User: The target is the TnpV protein from Eubacterium.

Target sequence: MNITYSQQGDYLLPDLTVPEEMPMPQGRYASLRKTYLMQHHYGLYLNLLTQGKLNAHLTEIQETASRRMAQIIRQMMEIEDVSETLKANNPMKWTGLVNNIQRGAEEQILQELIYN

Starting nanobody: QVQLQESGGGLVQAGGSLRLSCAASGTISGINVMGWYRQAPGKEREFVATISRSGKTLYADSVKGRFTISRDNAKNTVYLQMNSLKPEDTAVYYCAVIILDGRLKFYWGQGTQVTVSS

Structure prediction before any mutation:
Amino acid sequence: MNITYSQQGDYLLPDLTVPEEMPMPQGRYASLRKTYLMQHHYGLYLNLLTQGKLNAHLTEIQETASRRMAQIIRQMMEIEDVSETLKANNPMKWTGLVNNIQRGAEEQILQELIYN
Amino acid sequence: QVQLQESGGGLVQAGGSLRLSCAASGTISGINVMGWYRQAPGKEREFVATISRSGKTLYADSVKGRFTISRDNAKNTVYLQMNSLKPEDTAVYYCAVIILDGRLKFYWGQGTQVTVSS
């Protein structure tokens, strides 16, 4: 069975594409979620797998996690004035804030979406 | 740890107003941002508004001009004045405190239901 998904254009026929046989999504959060389900929620993992819904679930997780990461980072950088001006005037502070925001956003996303 | 208590939700007619409050208790140190998020049935939680300790605000485009966020730093309380409410604003509204203290951490309230009838 060779079901291809339109890259990002629309397309055409993914239902025929059967959602139950969507390809394994690529991405760090999808991989982490799959591993977590297999190790800690094996019954749910098997239910999703046997219903052909596992890859759709992992795709939704990856897309949601990536979107929320970008949103959190952008919002925090704006509200705390983590700007190009700050980078020019105090690059060590800028780097520290960016790193802390990125790590904290990821910890939040992991707890909220991945490790539950 | 931070504990959040929301109040002020309820049922209101379209075009009406509500004011939400959220008091934060516990350890709040360093850079902190308070705000509101909402979640309608079947949808993911979405950003509504945030306010920094210095008073800088951010709003979602869908609420700009209708909602006003404010905070009382002495009481660690954040408010959301919601005017010109629409049925699309119906959701559970969650208070959030975001603390940047070496790491960024989110704390959430239990949520308060806002229902806007047409």
């Amino acid at each position: 069975m060779n079901i291809t998904y339109s890259q990002q254009g629309d397309y055409l026929l993914p239902d025929l594409t059967v959602p139950e046989e969507m390809p394994m999504p690529q991405g760090r959060y999808a991989s982490l979620r799959k591993t977590y389900l297999m190790q800690h929620h094996y019954g749910l993992y098997l239910n999703l797998l046997t219903q052909g819904k596992l890859n759709a679930h992992l795709t939704e997780i990856q897309e949601t996690a990536s979107r929320r990461m970008a949103q959190i980072i952008r919002q925090m950088m704006e509200i705390e004035d983590v700007s190009e001006t700050l980078k020019a005037n105090n690059p060590m502070k800028w780097t520290g804030l960016v790193n802390n925001i990125q790590r904290g956003a990821e910890e939040q996303i992991l707890q909220e979406l991945i490790y539950n | 740890q931070v504990q959040l208590q929301e109040s002020g939700g309820g049922l209101v007619q379209a075009g009406g107003s509500l004011r939400l409050s959220c008091a934060a208790s516990g350890t709040i140190s360093g850079i902190n941002v308070m705000g509101w998020y909402r979640q309608a049935p079947g949808k993911e939680r979405e950003f509504v508004a945030t306010i920094s300790r210095s008073g800088k605000t951010l709003y979602a485009d869908s609420v700009k001009g209708r909602f006003t966020i404010s905070r009382d730093n002495a009481k660690n309380t954040v408010y959301l004045q919601m005017n010109s409410l629409k049925p699309e604003d119906t959701a559970v509204y969650y208070c959030a405190v975001i603390i940047l203290d070496g790491r960024l951490k989110f704390y959430w309230g239990q949520g308060t239901q806002v229902t806007v009838s047409s």

Expert: All structures and binding outcomes here are computed predictions, not measurements.

User: Does changing the binder's leucine 58 to phenylalanine and leucine 100 to histidine damage the interface?

Expert: Yes, predicted binding suffers. Leu58 originally rests against target Gln75, Glu78 and Ile79, and Leu100 against target Asn100 and Ile101. The mutant has no reliable placement, so its contacts are unknown.

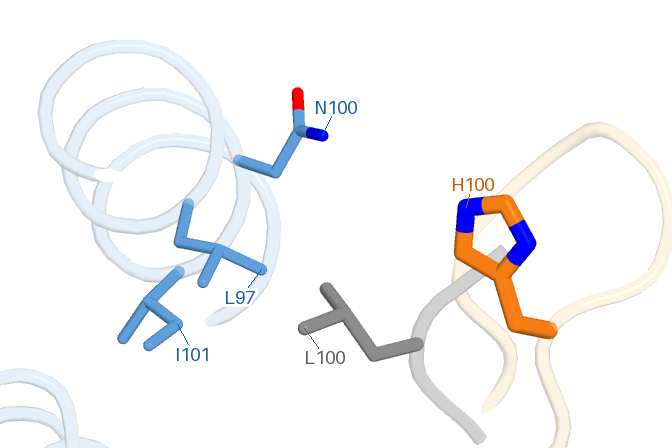
Leucine 100 to histidine, overlaid on the earlier pose near target Asn100 and Ile101, with the old side chain gray, the new orange and target residues blue. Each close-up shows one of several predicted models, with close polar atoms joined by dashes; the discussion ignores those that don't recur across predictions.

User: How does leucine 58 to phenylalanine with leucine 104 to tryptophan rank against the start?

Expert: Below it in predicted binding, with no dependable pose. Binder Leu104 nestles against target Met76, Ile101 and Gly104, where tryptophan may be too bulky.

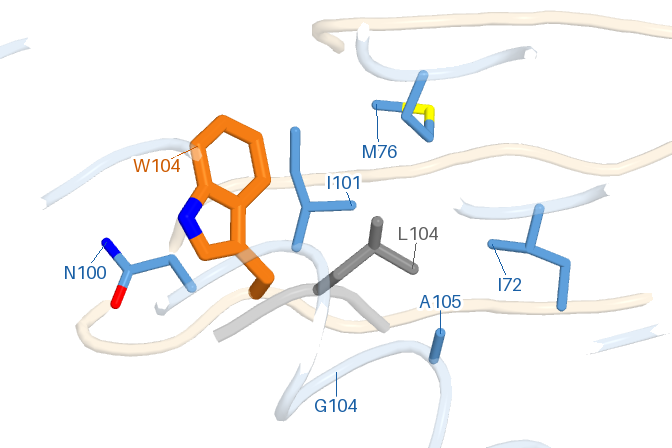
Leucine 104 to tryptophan, overlaid on the earlier pose near target Met76, Ile101 and Gly104.

User: Any binding penalty from glycine 102 to asparagine and leucine 104 to alanine?

Expert: None; the predicted bonus is large, and this becomes the current lead. Binder Ala104 trades leucine's packing for a backbone-to-backbone hydrogen bond with target Asn100, which Asn102 only grazes. Binder Asp101 also gains a hydrogen bond to that residue. The smaller alanine may let the CDR3 loop settle closer, though neither change is tested alone.

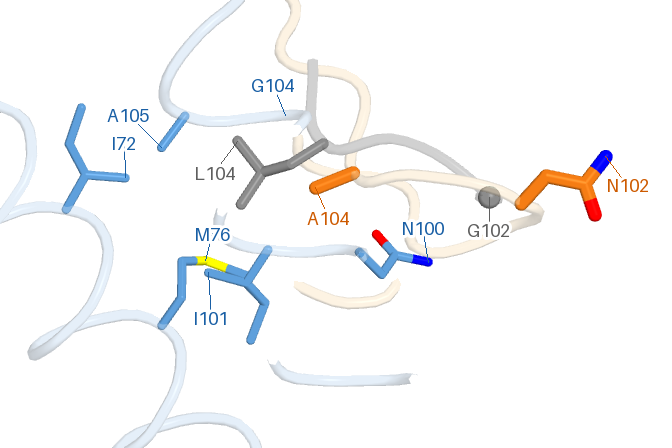
Leucine 104 to alanine and glycine 102 to asparagine, near target Asn100 and Ile101.

User: How do lysine 56 to isoleucine and phenylalanine 106 to leucine affect the favorability of binding?

Expert: It goes down in the prediction. Binder Lys56 forms a salt bridge with target Asp81, which isoleucine cannot do, while Phe106 lies against target Ile72, Gly104 and Gln108. The mutant sits differently, with Ile56 on target Thr95, Val98 and Asn99, and Leu106 just brushing target Met92.

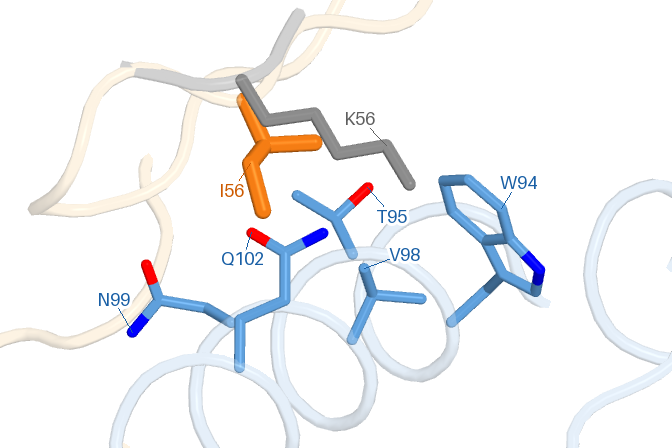
Lysine 56 to isoleucine near target Thr95, Val98 and Asn99, with the old binder overlaid on the new pose.

User: Could valine 33 to tyrosine and serine 52 to threonine give a tighter hold?

Expert: No, a much looser hold is predicted. Binder Val33 touches target Met76, Ile79 and Glu80, and Ser52 also meets that isoleucine. Tyrosine may crowd this patch, but the new geometry is uncertain.

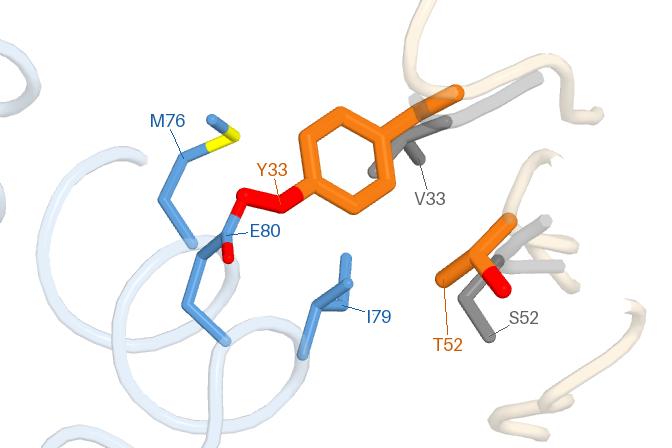
Valine 33 to tyrosine and serine 52 to threonine, near target Met76, Ile79 and Glu80.

User: Which way does binding move with asparagine 32 to leucine and isoleucine 98 to leucine?

Expert: Sharply downward in the model, without a trustworthy pose. Binder Asn32 only skims target Glu80, while Ile98 leans on target Met76. These contacts don't explain so large a loss.

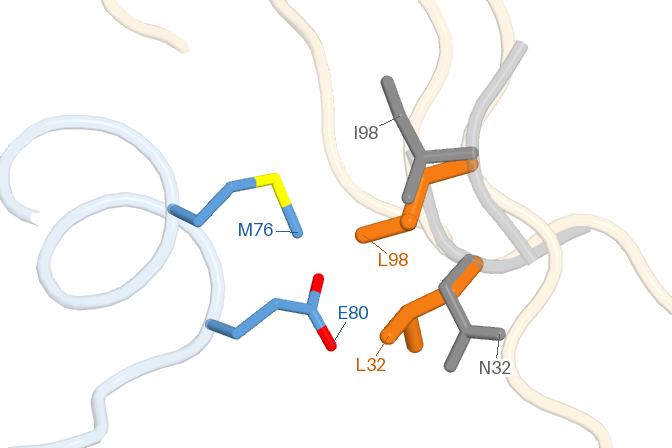
Isoleucine 98 to leucine and asparagine 32 to leucine, overlaid on the earlier pose near target Met76 and Glu80.

User: Do alanine 104 to tyrosine and phenylalanine 106 to asparagine damage the interface?

Expert: Yes, predicted binding suffers badly. The new contacts are unresolved, but tyrosine may push the binder's backbone away from target Asn100, and asparagine lacks the ring that covers target Ile72.

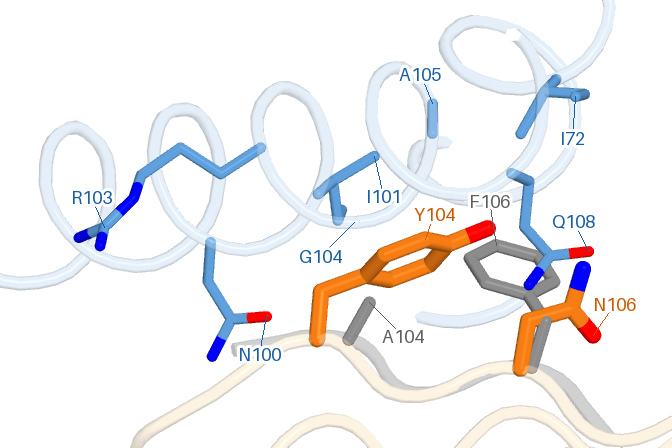
Alanine 104 to tyrosine and phenylalanine 106 to asparagine, overlaid on the earlier pose near target Ile72, Asn100 and Gln108.

User: Where does isoleucine 98 to leucine with asparagine 102 to glycine rank?

Expert: Far below the current lead in predicted binding, with no clear placement. Both mutants carrying Leu98 fare badly, so isoleucine's branching may fit target Met76 better. Glycine could also loosen the loop.

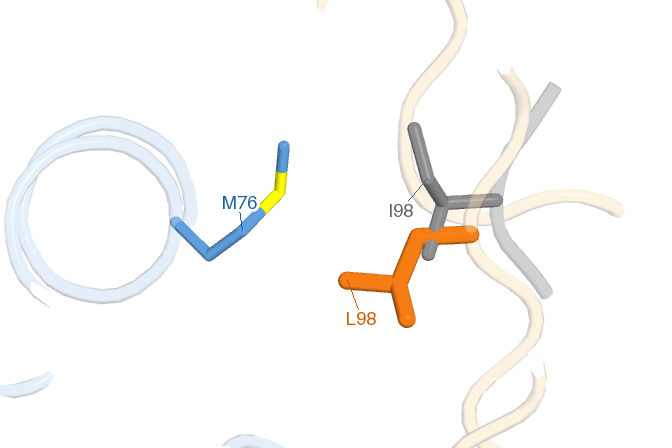
Isoleucine 98 to leucine, beside target Met76.

User: Any penalty from leucine 100 to glutamine and phenylalanine 106 to proline?

Expert: Yes, a heavy predicted penalty. In the current lead, Leu100 contacts target Met76 and Glu80, and Phe106 adds a backbone hydrogen bond with target Gln108 to its packing. Glutamine is polar and proline has no backbone NH, so both sites may suffer, though no firm pose emerges.

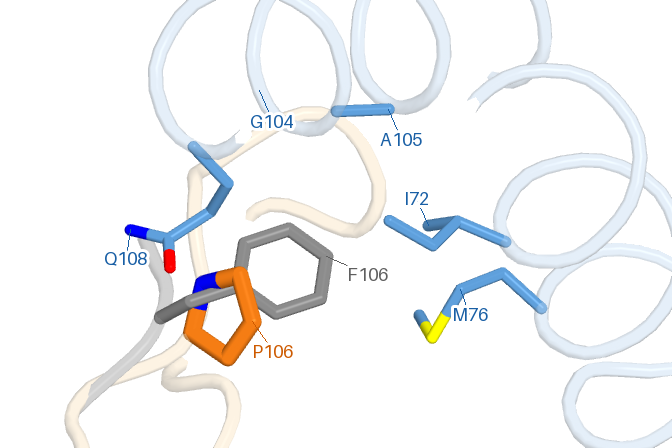
Phenylalanine 106 to proline, overlaid on the earlier pose near target Ile72 and Gln108.

User: What happens to the favorability of binding with lysine 56 to histidine and alanine 104 to asparagine?

Expert: It falls steeply in the prediction, leaving the pose uncertain. Mostly neutral histidine probably loses the salt bridge to target Asp81, and asparagine may be too large where the binder's backbone meets target Asn100.

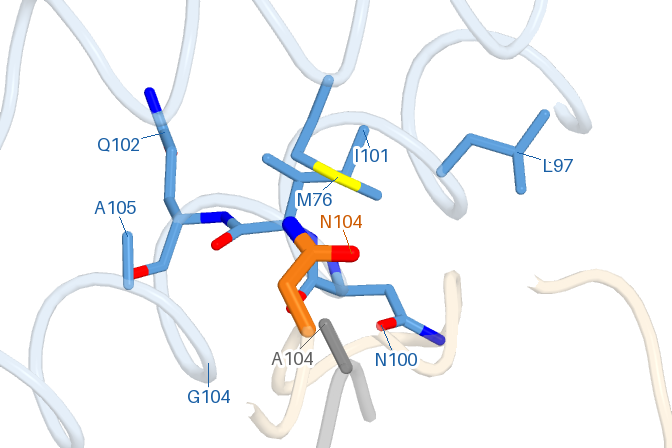
Alanine 104 to asparagine, overlaid on the earlier pose near target Asn100 and Ile101.

User: Could serine 52 to histidine and lysine 56 to alanine tighten the hold?

Expert: No, the modelled hold is far looser, with no reliable structure. Alanine cannot replace lysine's bonds to target Asp81 and the Glu78 backbone, and histidine may fit poorly against target Ile79.

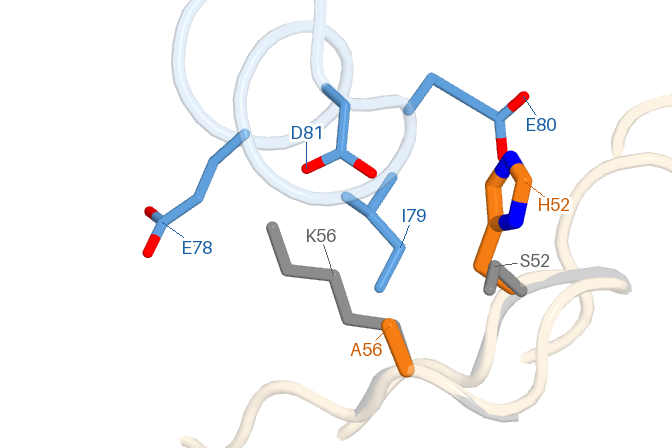
Lysine 56 to alanine and serine 52 to histidine, overlaid on the earlier pose near target Glu78, Ile79 and Asp81.

User: Which direction does binding take with valine 33 to asparagine and serine 52 to tyrosine?

Expert: Steeply downward, as computed. Both original residues touch target Ile79. Losing valine's nonpolar surface while adding a large ring nearby may spoil that fit, though the new arrangement is unclear.

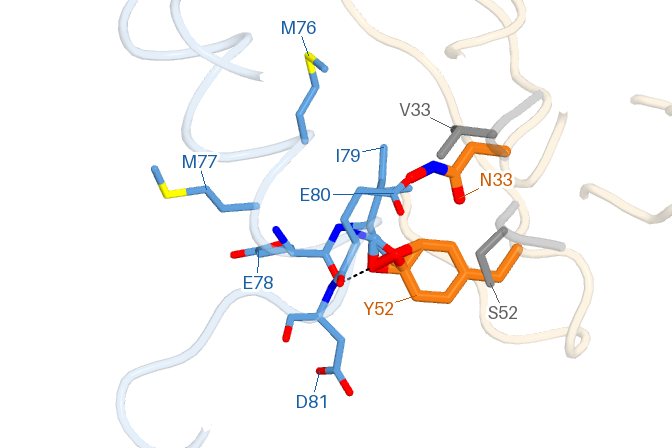
Serine 52 to tyrosine and valine 33 to asparagine, near target Met76, Ile79 and Glu80.

User: Do serine 52 to asparagine and serine 54 to arginine harm the interface?

Expert: No, they are predicted to benefit binding, and this becomes the current lead. Binder Asn52 keeps serine's contact with target Ile79 and adds a hydrogen bond to its backbone. Where Ser54 has no stable partner, Arg54 forms a salt bridge with target Asp81. Either could explain the gain.

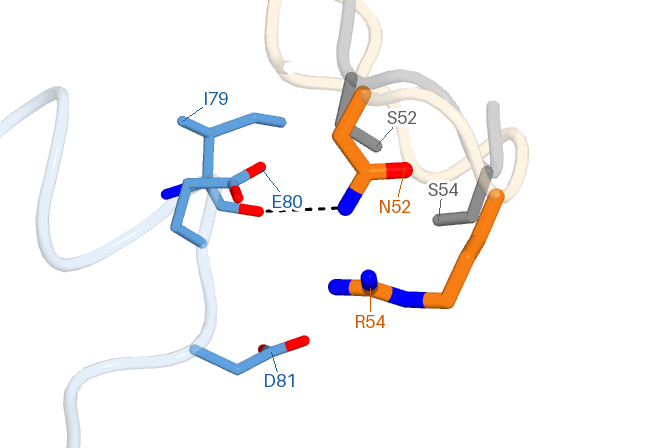
Serine 52 to asparagine and serine 54 to arginine, near target Ile79 and Asp81.

User: How does arginine 54 to methionine with leucine 100 to alanine rank?

Expert: Far below the current lead in predicted binding. Its placement is doubtful, but methionine has no charge to pair with target Asp81, and alanine offers little surface to target Met76 and Glu80.

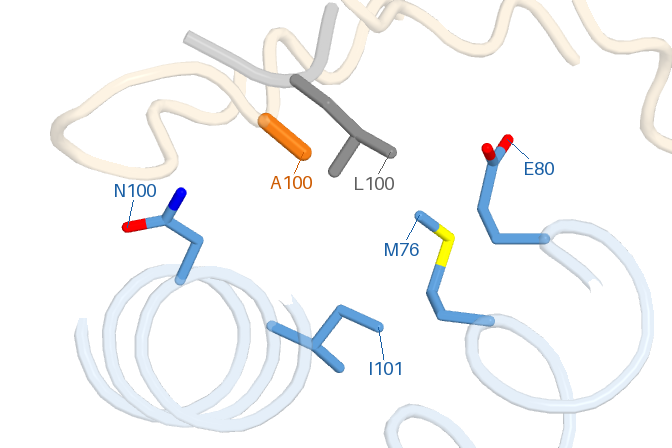
Leucine 100 to alanine, near target Met76 and Glu80.

User: Any penalty from threonine 57 to tyrosine and asparagine 102 to leucine?

Expert: Yes, a penalty is predicted. Binder residue 57 hardly reaches target Ile79 either way, while the backbone hydrogen bond at binder 102 switches from target Arg103 to Asn100. The loop may shift unfavorably, but the contacts give no clear cause.

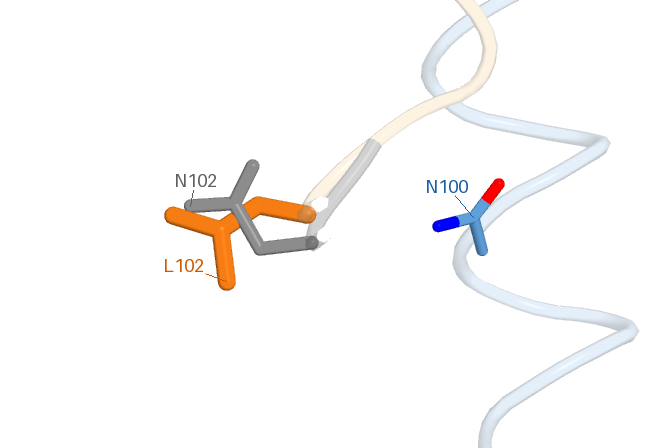
Asparagine 102 to leucine, beside target Asn100.

User: Could leucine 100 to phenylalanine and phenylalanine 106 to tyrosine give a tighter hold?

Expert: Yes, a tighter predicted hold, making this the current lead. Binder Phe100 keeps target Met76 and Glu80 and also reaches Leu97, Asn100 and Ile101. Tyr106 stays against target Gln108 but gives up Ile72 and Gly104. Phe100's broader, largely hydrophobic contact plausibly drives the gain, though no mutant isolates it.

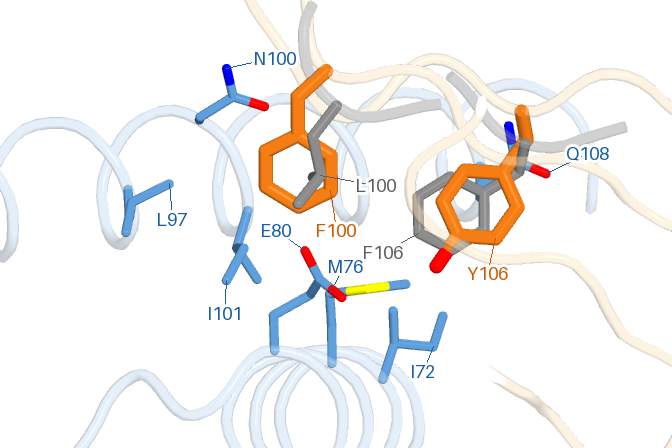
Leucine 100 to phenylalanine and phenylalanine 106 to tyrosine, near target Met76, Leu97, Ile101 and Gln108.

User: How is the favorability of binding affected by valine 33 to tyrosine and alanine 104 to proline?

Expert: It drops greatly in the prediction. Binder Tyr33 gains a hydrogen bond to target Glu80, but Phe100 loses target Met76 and Glu80, perhaps displaced by the tyrosine. Pro104 rests on target Arg103, Gly104 and Glu107 without alanine's backbone bonds to Asn100.

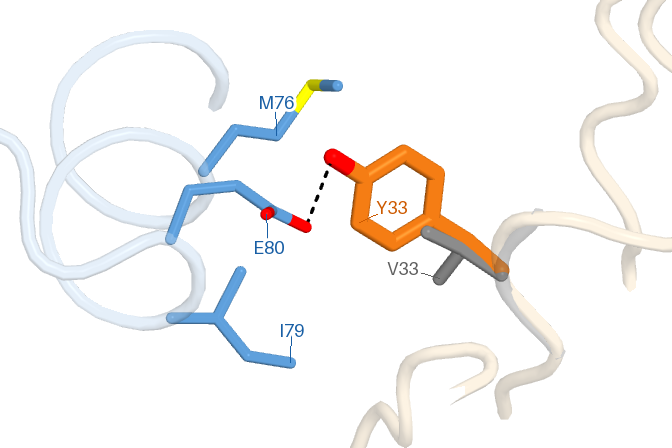
Valine 33 to tyrosine near target Met76 and Glu80, with the old binder overlaid on the new pose.

User: Which design is best overall, and what does this target want?

Expert: The current lead, predicted to bind far better than the start, carries Asn52, Arg54, Phe100, Asn102, Ala104 and Tyr106.

Final sequence: QVQLQESGGGLVQAGGSLRLSCAASGTISGINVMGWYRQAPGKEREFVATINRRGKTLYADSVKGRFTISRDNAKNTVYLQMNSLKPEDTAVYYCAVIIFDNRAKYYWGQGTQVTVSS

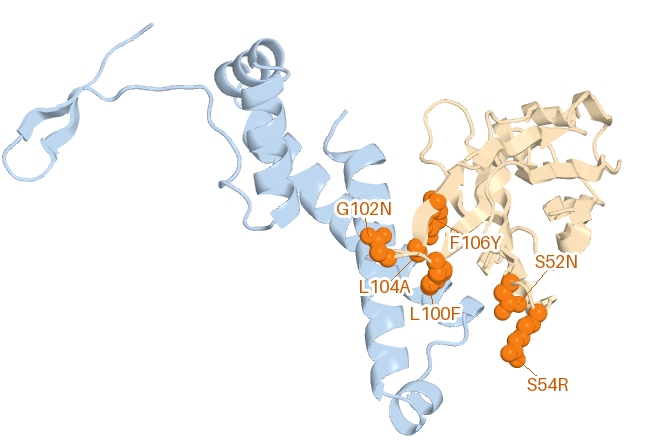
The final complex, with the target pale blue, the binder pale orange and changed side chains as orange spheres.

The predictions favor nonpolar packing around target Met76, Ile79 and Ile101, supplied by the binder's compact Val33, branched Ile98 and aromatic Phe100. They also favor a small alanine at binder 104, its backbone bonded to target Asn100, and an aromatic ring at 106 against target Gln108.

In CDR2, they favor Asn52 bonding to the backbone of target Ile79, and positive charge near target Asp81. Binder Lys56 holds that salt bridge in the final model, while Arg54's is less consistent.

Since every mutant pairs two changes, individual preferences remain inferences. The predictions argue against enlarging binder residue 104, replacing Val33, Lys56, Leu58 or Ile98, putting a small or polar residue at 100, or removing the aromatic ring at 106.